A nanobody against a bacterial PEGA domain-containing protein

The target is a bacterial PEGA domain-containing protein, modelled with this sequence: MSYEYLVVKFPQQRPVLLNGEPMGETNVKLELEGGSYEVTLGPPPDFKPEKHQIDLRHTAASRPLRIEFEVI

The starting nanobody, numbered sequentially rather than by an antibody scheme, is: QVQLQESGGGLVQAGGSLRLSCKASGITIGPYLLTWYRQAPGKERELVALISKRGSSYTVDSVKGRFTISRDNVQNTVYLEMNNLKPEDTAVYYCNAFGYRGHEYYWGQGTQVTVSS

Predicted complex (target, then binder):
């Protein structure tokens, strides 16, 4: 079993929800099983986009997938 | 009409414990992300804890190990167990329900927690 790596960028520390489940925090490298994820942040809903749909594959600890939420 | 009603707040000595409840009506809480926030005088409202519809929880570092969020979908209620309370925990505590799919976002009216030294 191999892990994949994700960094979710946001100006503030916020819980990261993957398919509705709290799995980490913003701005920290997350170690996850590969696959499809719907990525959102914990409330308040002051961020855009409302979600990121990703397919987490072919990453490495030195080369995480990076996605970003912006403040509205 | 959707209503979230917090209860269980009050005055407590430092080191003490309280259990907050948030009873929902007008919705069933099952599909909702449930959250406790707090707001101290002169400060912004801040996240304290959340619990997913599947029961996975997150708590902020300042209360980790002291506060526990839980949900009872049969009683339509979310709880915050607060232990080893400190004066800096003094705030109005609000529960919140967020409907991820429908973008529903409901607030309770709040319950005051005051921790004396």
């Amino acid at each position: 079993m191999s892990y994949e790596y994700l960094v979710v960028k946001f100006p503030q520390q916020r819980p990261v929800l993957l398919n509705g489940e709290p799995m980490g925090e913003t701005n920290v490298k997350l170690e996850l099983e590969g696959g499809s994820y719907e990525v959102t942040l914990g409330p308040p809903p002051d961020f855009k986009p409302e979600k990121h749909q990703i397919d987490l594959r072919h990453t490495a600890a030195s080369r995480p997938l990076r996605i970003e939420f912006e403040v509205i | 009409q959707v209503q979230l009603q917090e209860s269980g707040g009050g005055l407590v000595q430092a080191g003490g414990s309280l259990r907050l409840s948030c009873k929902a009506s007008g919705i069933t809480i099952g599909p909702y992300l449930l959250t406790w926030y707090r707001q101290a005088p002169g400060k912004e409202r801040e996240l304290v804890a959340l619990i997913s519809k599947r029961g996975s929880s997150y708590t902020v570092d300042s209360v980790k190990g002291r506060f526990t969020i839980s949900r009872d979908n049969v009683q339509n209620t979310v709880y915050l167990e607060m232990n080893n309370l400190k004066p800096e925990d003094t705030a109005v505590y609000y529960c919140n329900a967020f409907g991820y799919r429908g973008h529903e976002y409901y607030w309770g009216q709040g319950t005051q927690v005051t921790v004396s030294s």

All structures and outcomes here are computed predictions, and none has been checked by experiment.

The first design changes the binder from L to Y at position 33, in CDR1, and from L to F at position 50, in CDR2. It ranks worse than the starting nanobody, which remains the incumbent, the best design so far. Where L33 rests on target P43, Y33 meets target L17 and G20, hydrogen bonding to the latter's backbone. F50 keeps target P15 and P22 and adds L17. The rings may fit less well than the leucines, though their separate effects are unknown.

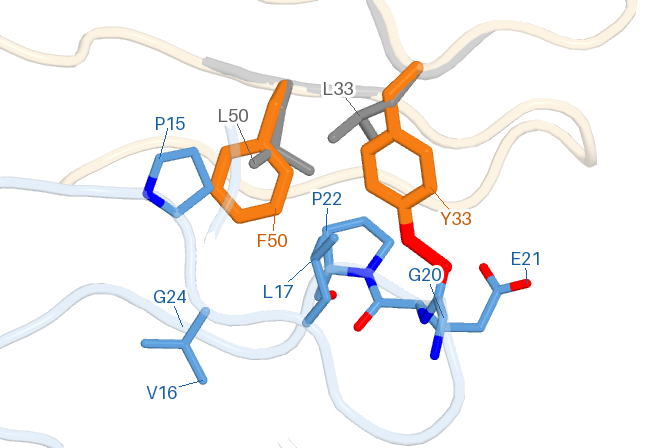
L to Y at position 33 and L to F at position 50 near target P15, L17, G20 and P22, with the old binder overlaid on the new pose, old side chains gray, new ones orange and target residues blue. The close-ups each come from a single predicted structure, whose polar contacts are dashed; only those that persist from model to model count as bonds in the text.

Mutating Y to E at position 58, in CDR2, and Y to K at position 105, in CDR3, brings a large predicted loss, and the binder can no longer be placed reliably. Y58 lies against target P15, P22 and E25 and hydrogen bonds to E25, while Y105 covers target P43, P44 and P45. Aromatic faces suit proline rings, and a glutamate near E25 would probably also be repelled.

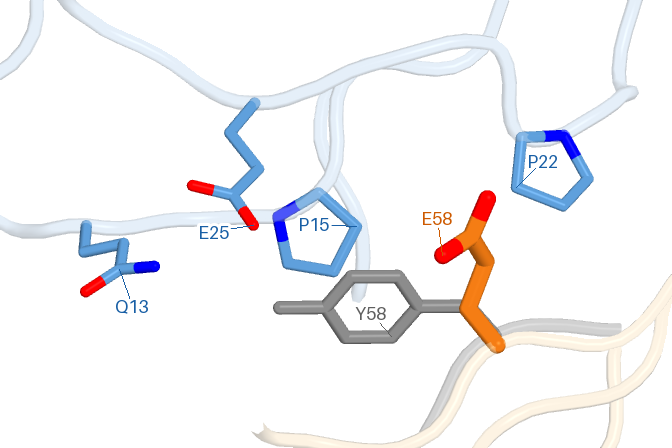
Y to E at position 58, beside target P15, P22 and E25.

A single mutation of Y to W at position 58 is predicted to be harmless but no help, so the incumbent stays. Tryptophan reproduces the tyrosine's contacts with target P15, P22 and E25, including the hydrogen bond, as suits another aromatic donor. Nearby, binder L50 shifts from target P15 to L17.

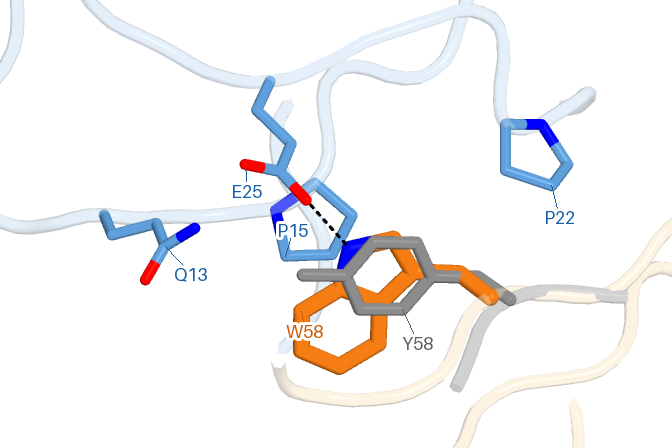
Y to W at position 58, beside target P15, P22 and E25.

The next design combines S to R at position 56, in CDR2, with F to Y at position 98 and Y to R at position 100, in CDR3. It is expected to enhance affinity and becomes the incumbent. R56 gives up the serine's hydrogen bond to target E21, but stretches along E21, P22 and M23 and bonds to the P22 backbone. R100 replaces the tyrosine's hydrogen bond to target E38, and its packing with E38 and T40, with a salt bridge to E38. Neither ring at position 98 contacts the target steadily. The arginines plausibly suit these acidic surroundings, but the credit cannot be divided.

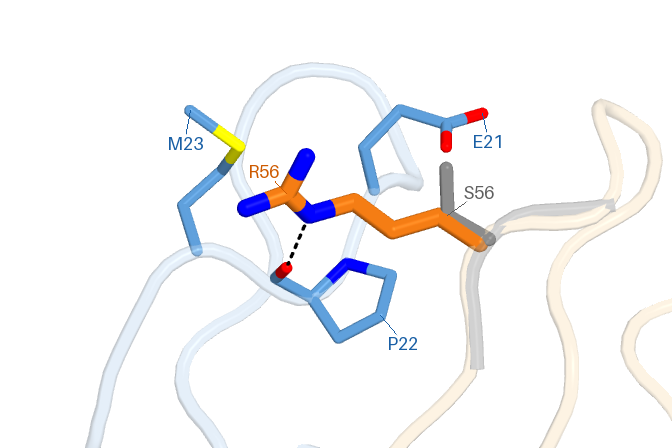
S to R at position 56, alongside target E21, P22 and M23.

Together, L to M at position 50, R to V at position 56 and Y to K at position 58 are predicted to be very harmful. No dependable binding mode emerges. The replaced residues all touch target P22, so the design probably dismantles the cluster around that proline.

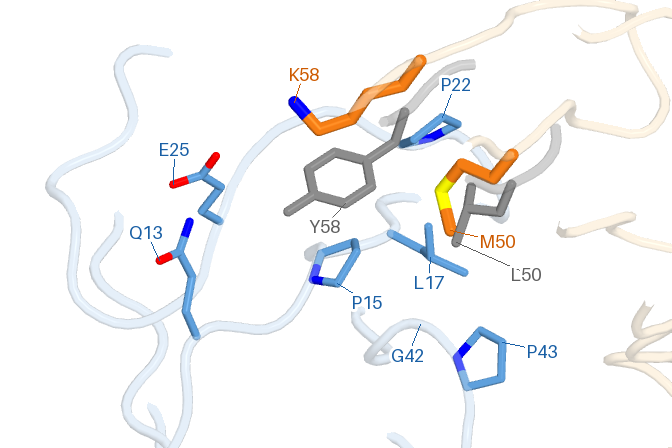
L to M at position 50 and Y to K at position 58, near target P15, P22 and E25.

With S to K at position 52, in CDR2, the design ranks far worse and its placement becomes uncertain. The small S52 sits against target E21 and hydrogen bonds to it. Lysine offers a complementary charge, but it may simply be too long for the space.

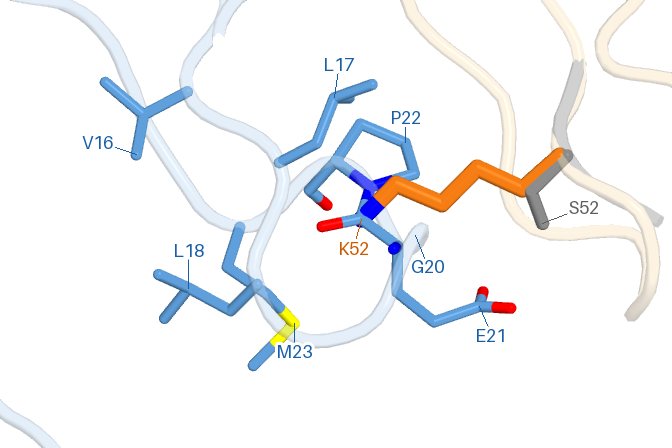
S to K at position 52, overlaid on the earlier pose near target L17, G20, E21 and P22.

Changing Y to P at position 58 is expected to reduce affinity sharply. Proline still touches target P22, but loses P15 and E25, and binder R56 parts from target E21. With neither a broad aromatic face nor a hydrogen bond donor, proline seems unable to do either of the tyrosine's jobs.

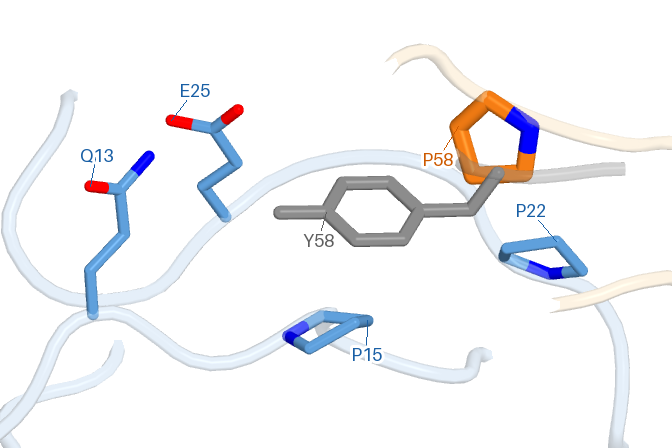
Y to P at position 58, with target P15, P22 and E25.

A design with R to K at position 54, R to K at position 56 and S to F at position 57 ranks about level with the incumbent and is not kept. K54 still meets target E21. K56 loses that residue but retains target P22, M23 and the backbone hydrogen bond, while position 57 only grazes P22 before and after. One long, positive side chain can apparently stand in for another in this part of CDR2.

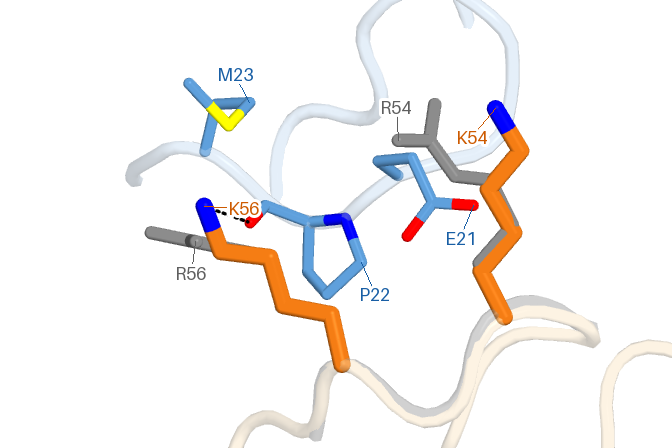
R to K at positions 54 and 56, beside target E21, P22 and M23.

The mutation of Y to W at position 58 returns, now in a binder carrying R56, Y98 and R100. It gives a predicted gain and is carried forward. W58 covers target P15 and P22 and keeps the hydrogen bond to E25, though it no longer lies against that glutamate. Binder L50 again moves from target P15 to L17, and framework D61 gains a hydrogen bond to target Q13. That bond may explain why a mutation that was neutral in the starting design helps here.

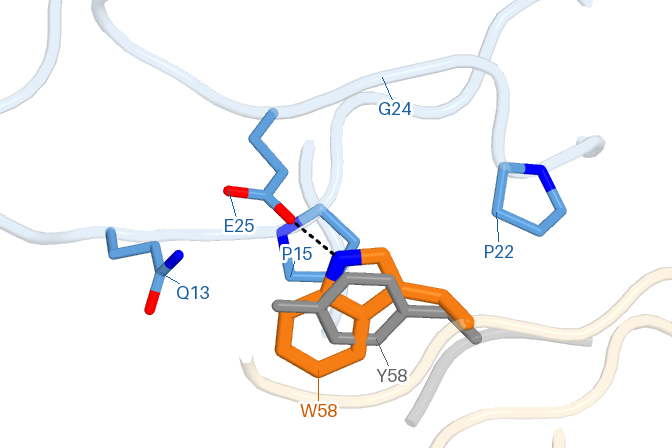
Y to W at position 58, among target Q13, P15, P22 and E25.

Combining L to Q at position 50, S to N at position 57 and Y to L at position 105 produces a large predicted loss, with no trustworthy model of the complex. In the incumbent, L50 contacts target L17 and P22, S57 skims P22, and Y105 rests on target P45. A polar amide on the nonpolar patch at position 50 is a plausible cause, although this design does not isolate it.

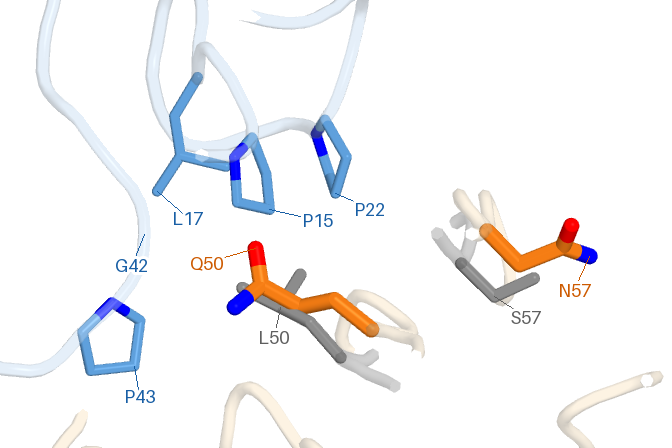
L to Q at position 50 and S to N at position 57, near target P15, L17 and P22.

On its own, L to F at position 50 ranks far worse. The ring keeps target L17 and P22 and also reaches P15 and P43, but binder L33 loses P43 and binder W58 loses P22. The larger residue appears to win its contacts by crowding out its neighbours.

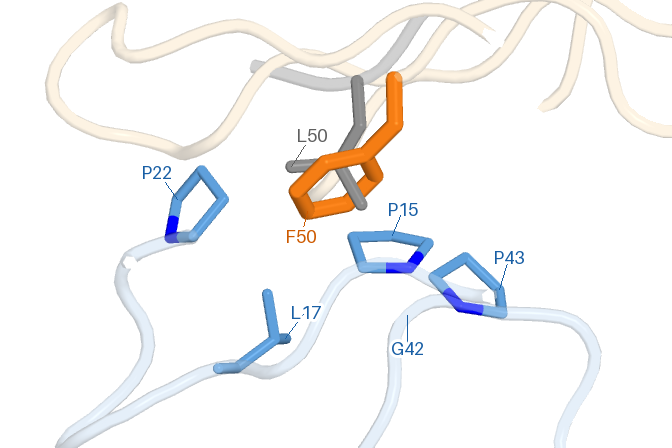
L to F at position 50, among target P15, L17, P22 and P43.

A mutation of R to F at position 56 is predicted to be strongly harmful. Phenylalanine stays against target E21 and P22 but loses M23 and the hydrogen bond to the P22 backbone. A new salt bridge from binder K64 to target E25 does not compensate. Serine, arginine and lysine all make hydrogen bonds from position 56, which suggests that packing alone is insufficient there.

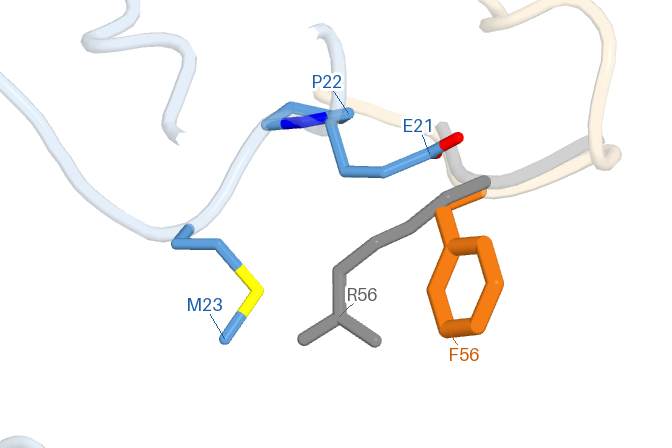
R to F at position 56, alongside target E21, P22 and M23.

Changing Y to D at position 105 is predicted to be helpful, and this design becomes the incumbent. The tyrosine's contact with target P45 disappears, and aspartate finds no lasting partner on the target. Binder R101 comes to lie against target E50, while framework Y37 loses its hydrogen bond to the backbone of target P43. These contacts do not readily explain the gain.

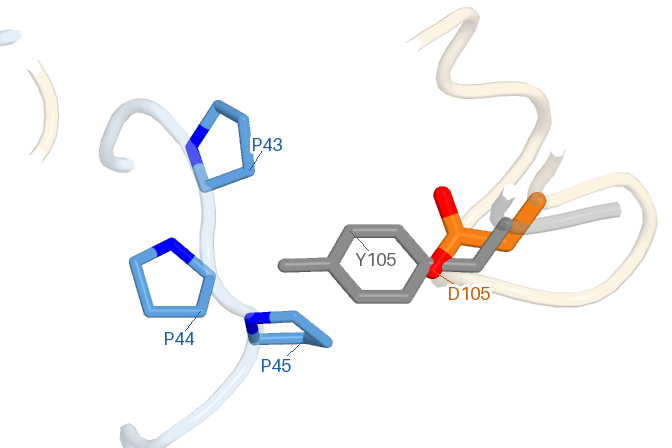
Y to D at position 105, near target P43, P44 and P45.

With L to I at position 50, predicted affinity is essentially unchanged, and leucine stays. Isoleucine touches target P15 and P22 instead of L17 and P22, and binder W58 adds target Q13. The site seems to accept different branching when size and nonpolar character are preserved.

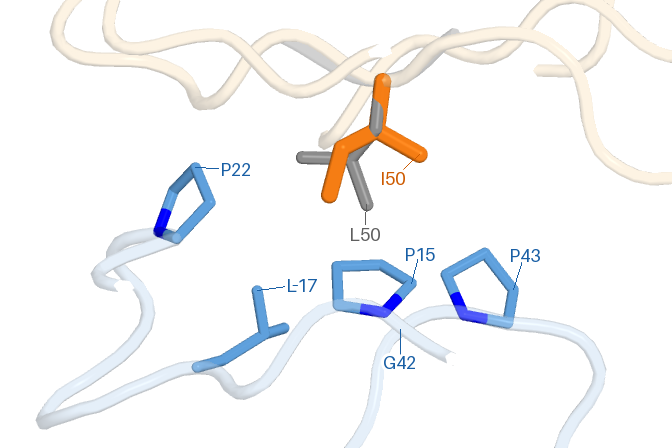
L to I at position 50, with target P15, L17 and P22.

The design pairing T to V at position 35, in CDR1, with G to S at position 99, in CDR3, ranks better, and both mutations are kept. V35 only brushes target P43, which the threonine contacts more fully, and position 99 has no persistent target contact in either form. Elsewhere, binder R100 renews its salt bridge with target E38 and meets T40, binder L50 moves from target L17 to P15, and binder R101 leaves target E50. The benefit may be indirect, through the positioning of CDR3, and cannot be assigned to either mutation.

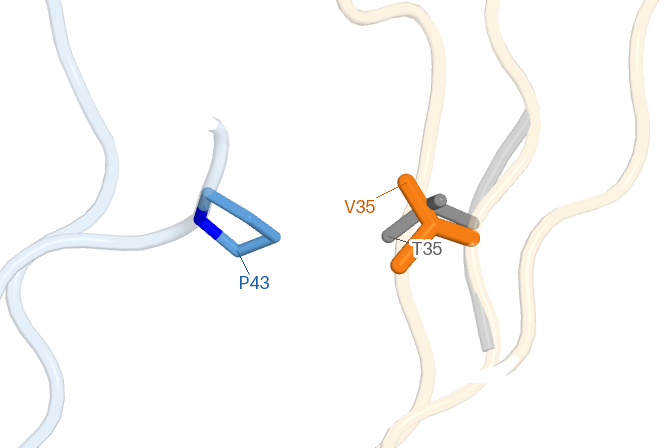
T to V at position 35, beside target P43.

Made alone, L to Q at position 50 is expected to reduce affinity greatly. Glutamine holds target P15 but loses P22. Binder W58 also leaves P22, turning to target Q13 and R14, and binder R56 loses its hydrogen bond to the P22 backbone. A new backbone hydrogen bond between binder D61 and target Q13 does not offset this. A nonpolar residue at position 50 thus appears to help seat its neighbours on P22.

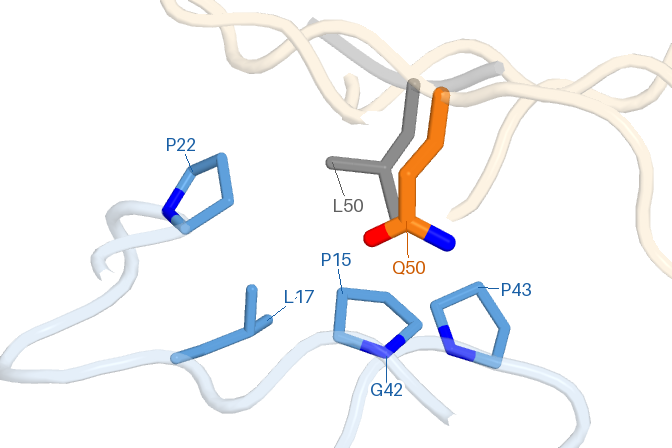
L to Q at position 50, with target P15, L17 and P22.

Reverting Y to F at position 98 is predicted to be neutral, so the incumbent keeps its tyrosine. In this background either ring lies against target P43 and P45, suggesting that the hydroxyl adds little.

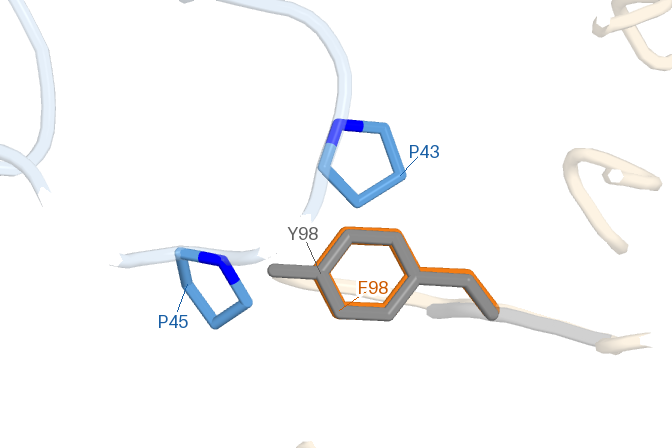
Y to F at position 98, beside target P43 and P45.

Mutating L to F at position 33 and S to D at position 52 leads to a large predicted loss. F33 meets target L17 in place of P43, and D52 touches target P22 without the serine's hydrogen bond to E21. Binder R54 and R56 both lose E21, binder L50 slides from P22 to P43, and binder W58 picks up target Q13 and R14. Repulsion between the aspartate and E21 is a likely contributor, though the bulkier F33 may share the responsibility.

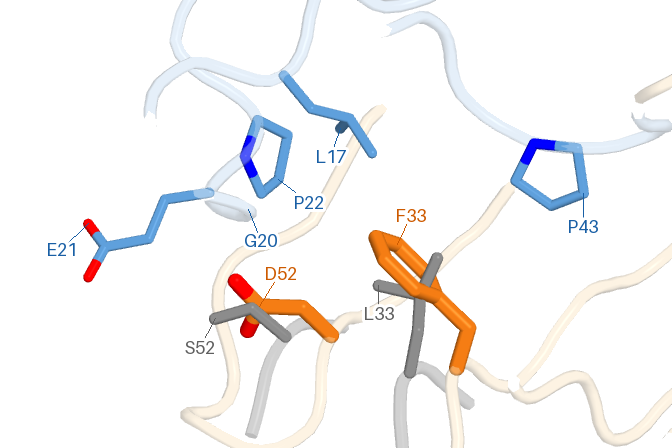
L to F at position 33 and S to D at position 52, near target L17, E21, P22 and P43.

The best design overall carries T to V at position 35, S to R at 56, Y to W at 58, F to Y at 98, G to S at 99, Y to R at 100 and Y to D at 105. It ranks far better than the starting nanobody, and its interface is predicted with confidence.

Its sequence is: QVQLQESGGGLVQAGGSLRLSCKASGITIGPYLLVWYRQAPGKERELVALISKRGRSWTVDSVKGRFTISRDNVQNTVYLEMNNLKPEDTAVYYCNAYSRRGHEDYWGQGTQVTVSS

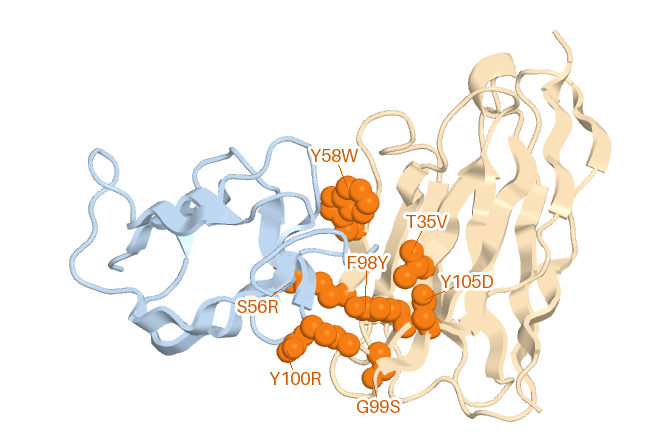
The whole final complex, with the target pale blue, the binder pale orange and the side chains that differ from the start as orange spheres.

The predictions favor a binder that covers this target's exposed prolines and offers polar partners to the glutamates beside them. Around target P15 and P22, binder position 50 does best with a medium aliphatic side chain, leucine or isoleucine, with framework L47 also on P15. Position 58 calls for an aromatic ring that can hydrogen bond to target E25, and tryptophan matches or beats tyrosine depending on the background. Near target E21, the favored arrangement is a small serine at 52 and long, positive residues at 54 and 56, the latter bonding to the P22 backbone.

Along target P43 to P45, the modelled interface uses binder L33, Y37 and either tyrosine or phenylalanine at 98, while the ring at 105 is dispensable. CDR3 also supplies positive charge: in the best design R100 pairs with target E38 and E50, and binder R101 with E38, although neither is tested alone.

The predictions disfavor a bulky ring or a polar amide at 50, lysine and probably aspartate at 52, phenylalanine at 56, and loss of the aromatic ring at 58. Aromatic residues at 33 are suspect too, though they appear only alongside other mutations. Added contacts tend not to pay when they pull neighbouring binder residues away from target E21, P22 or P43.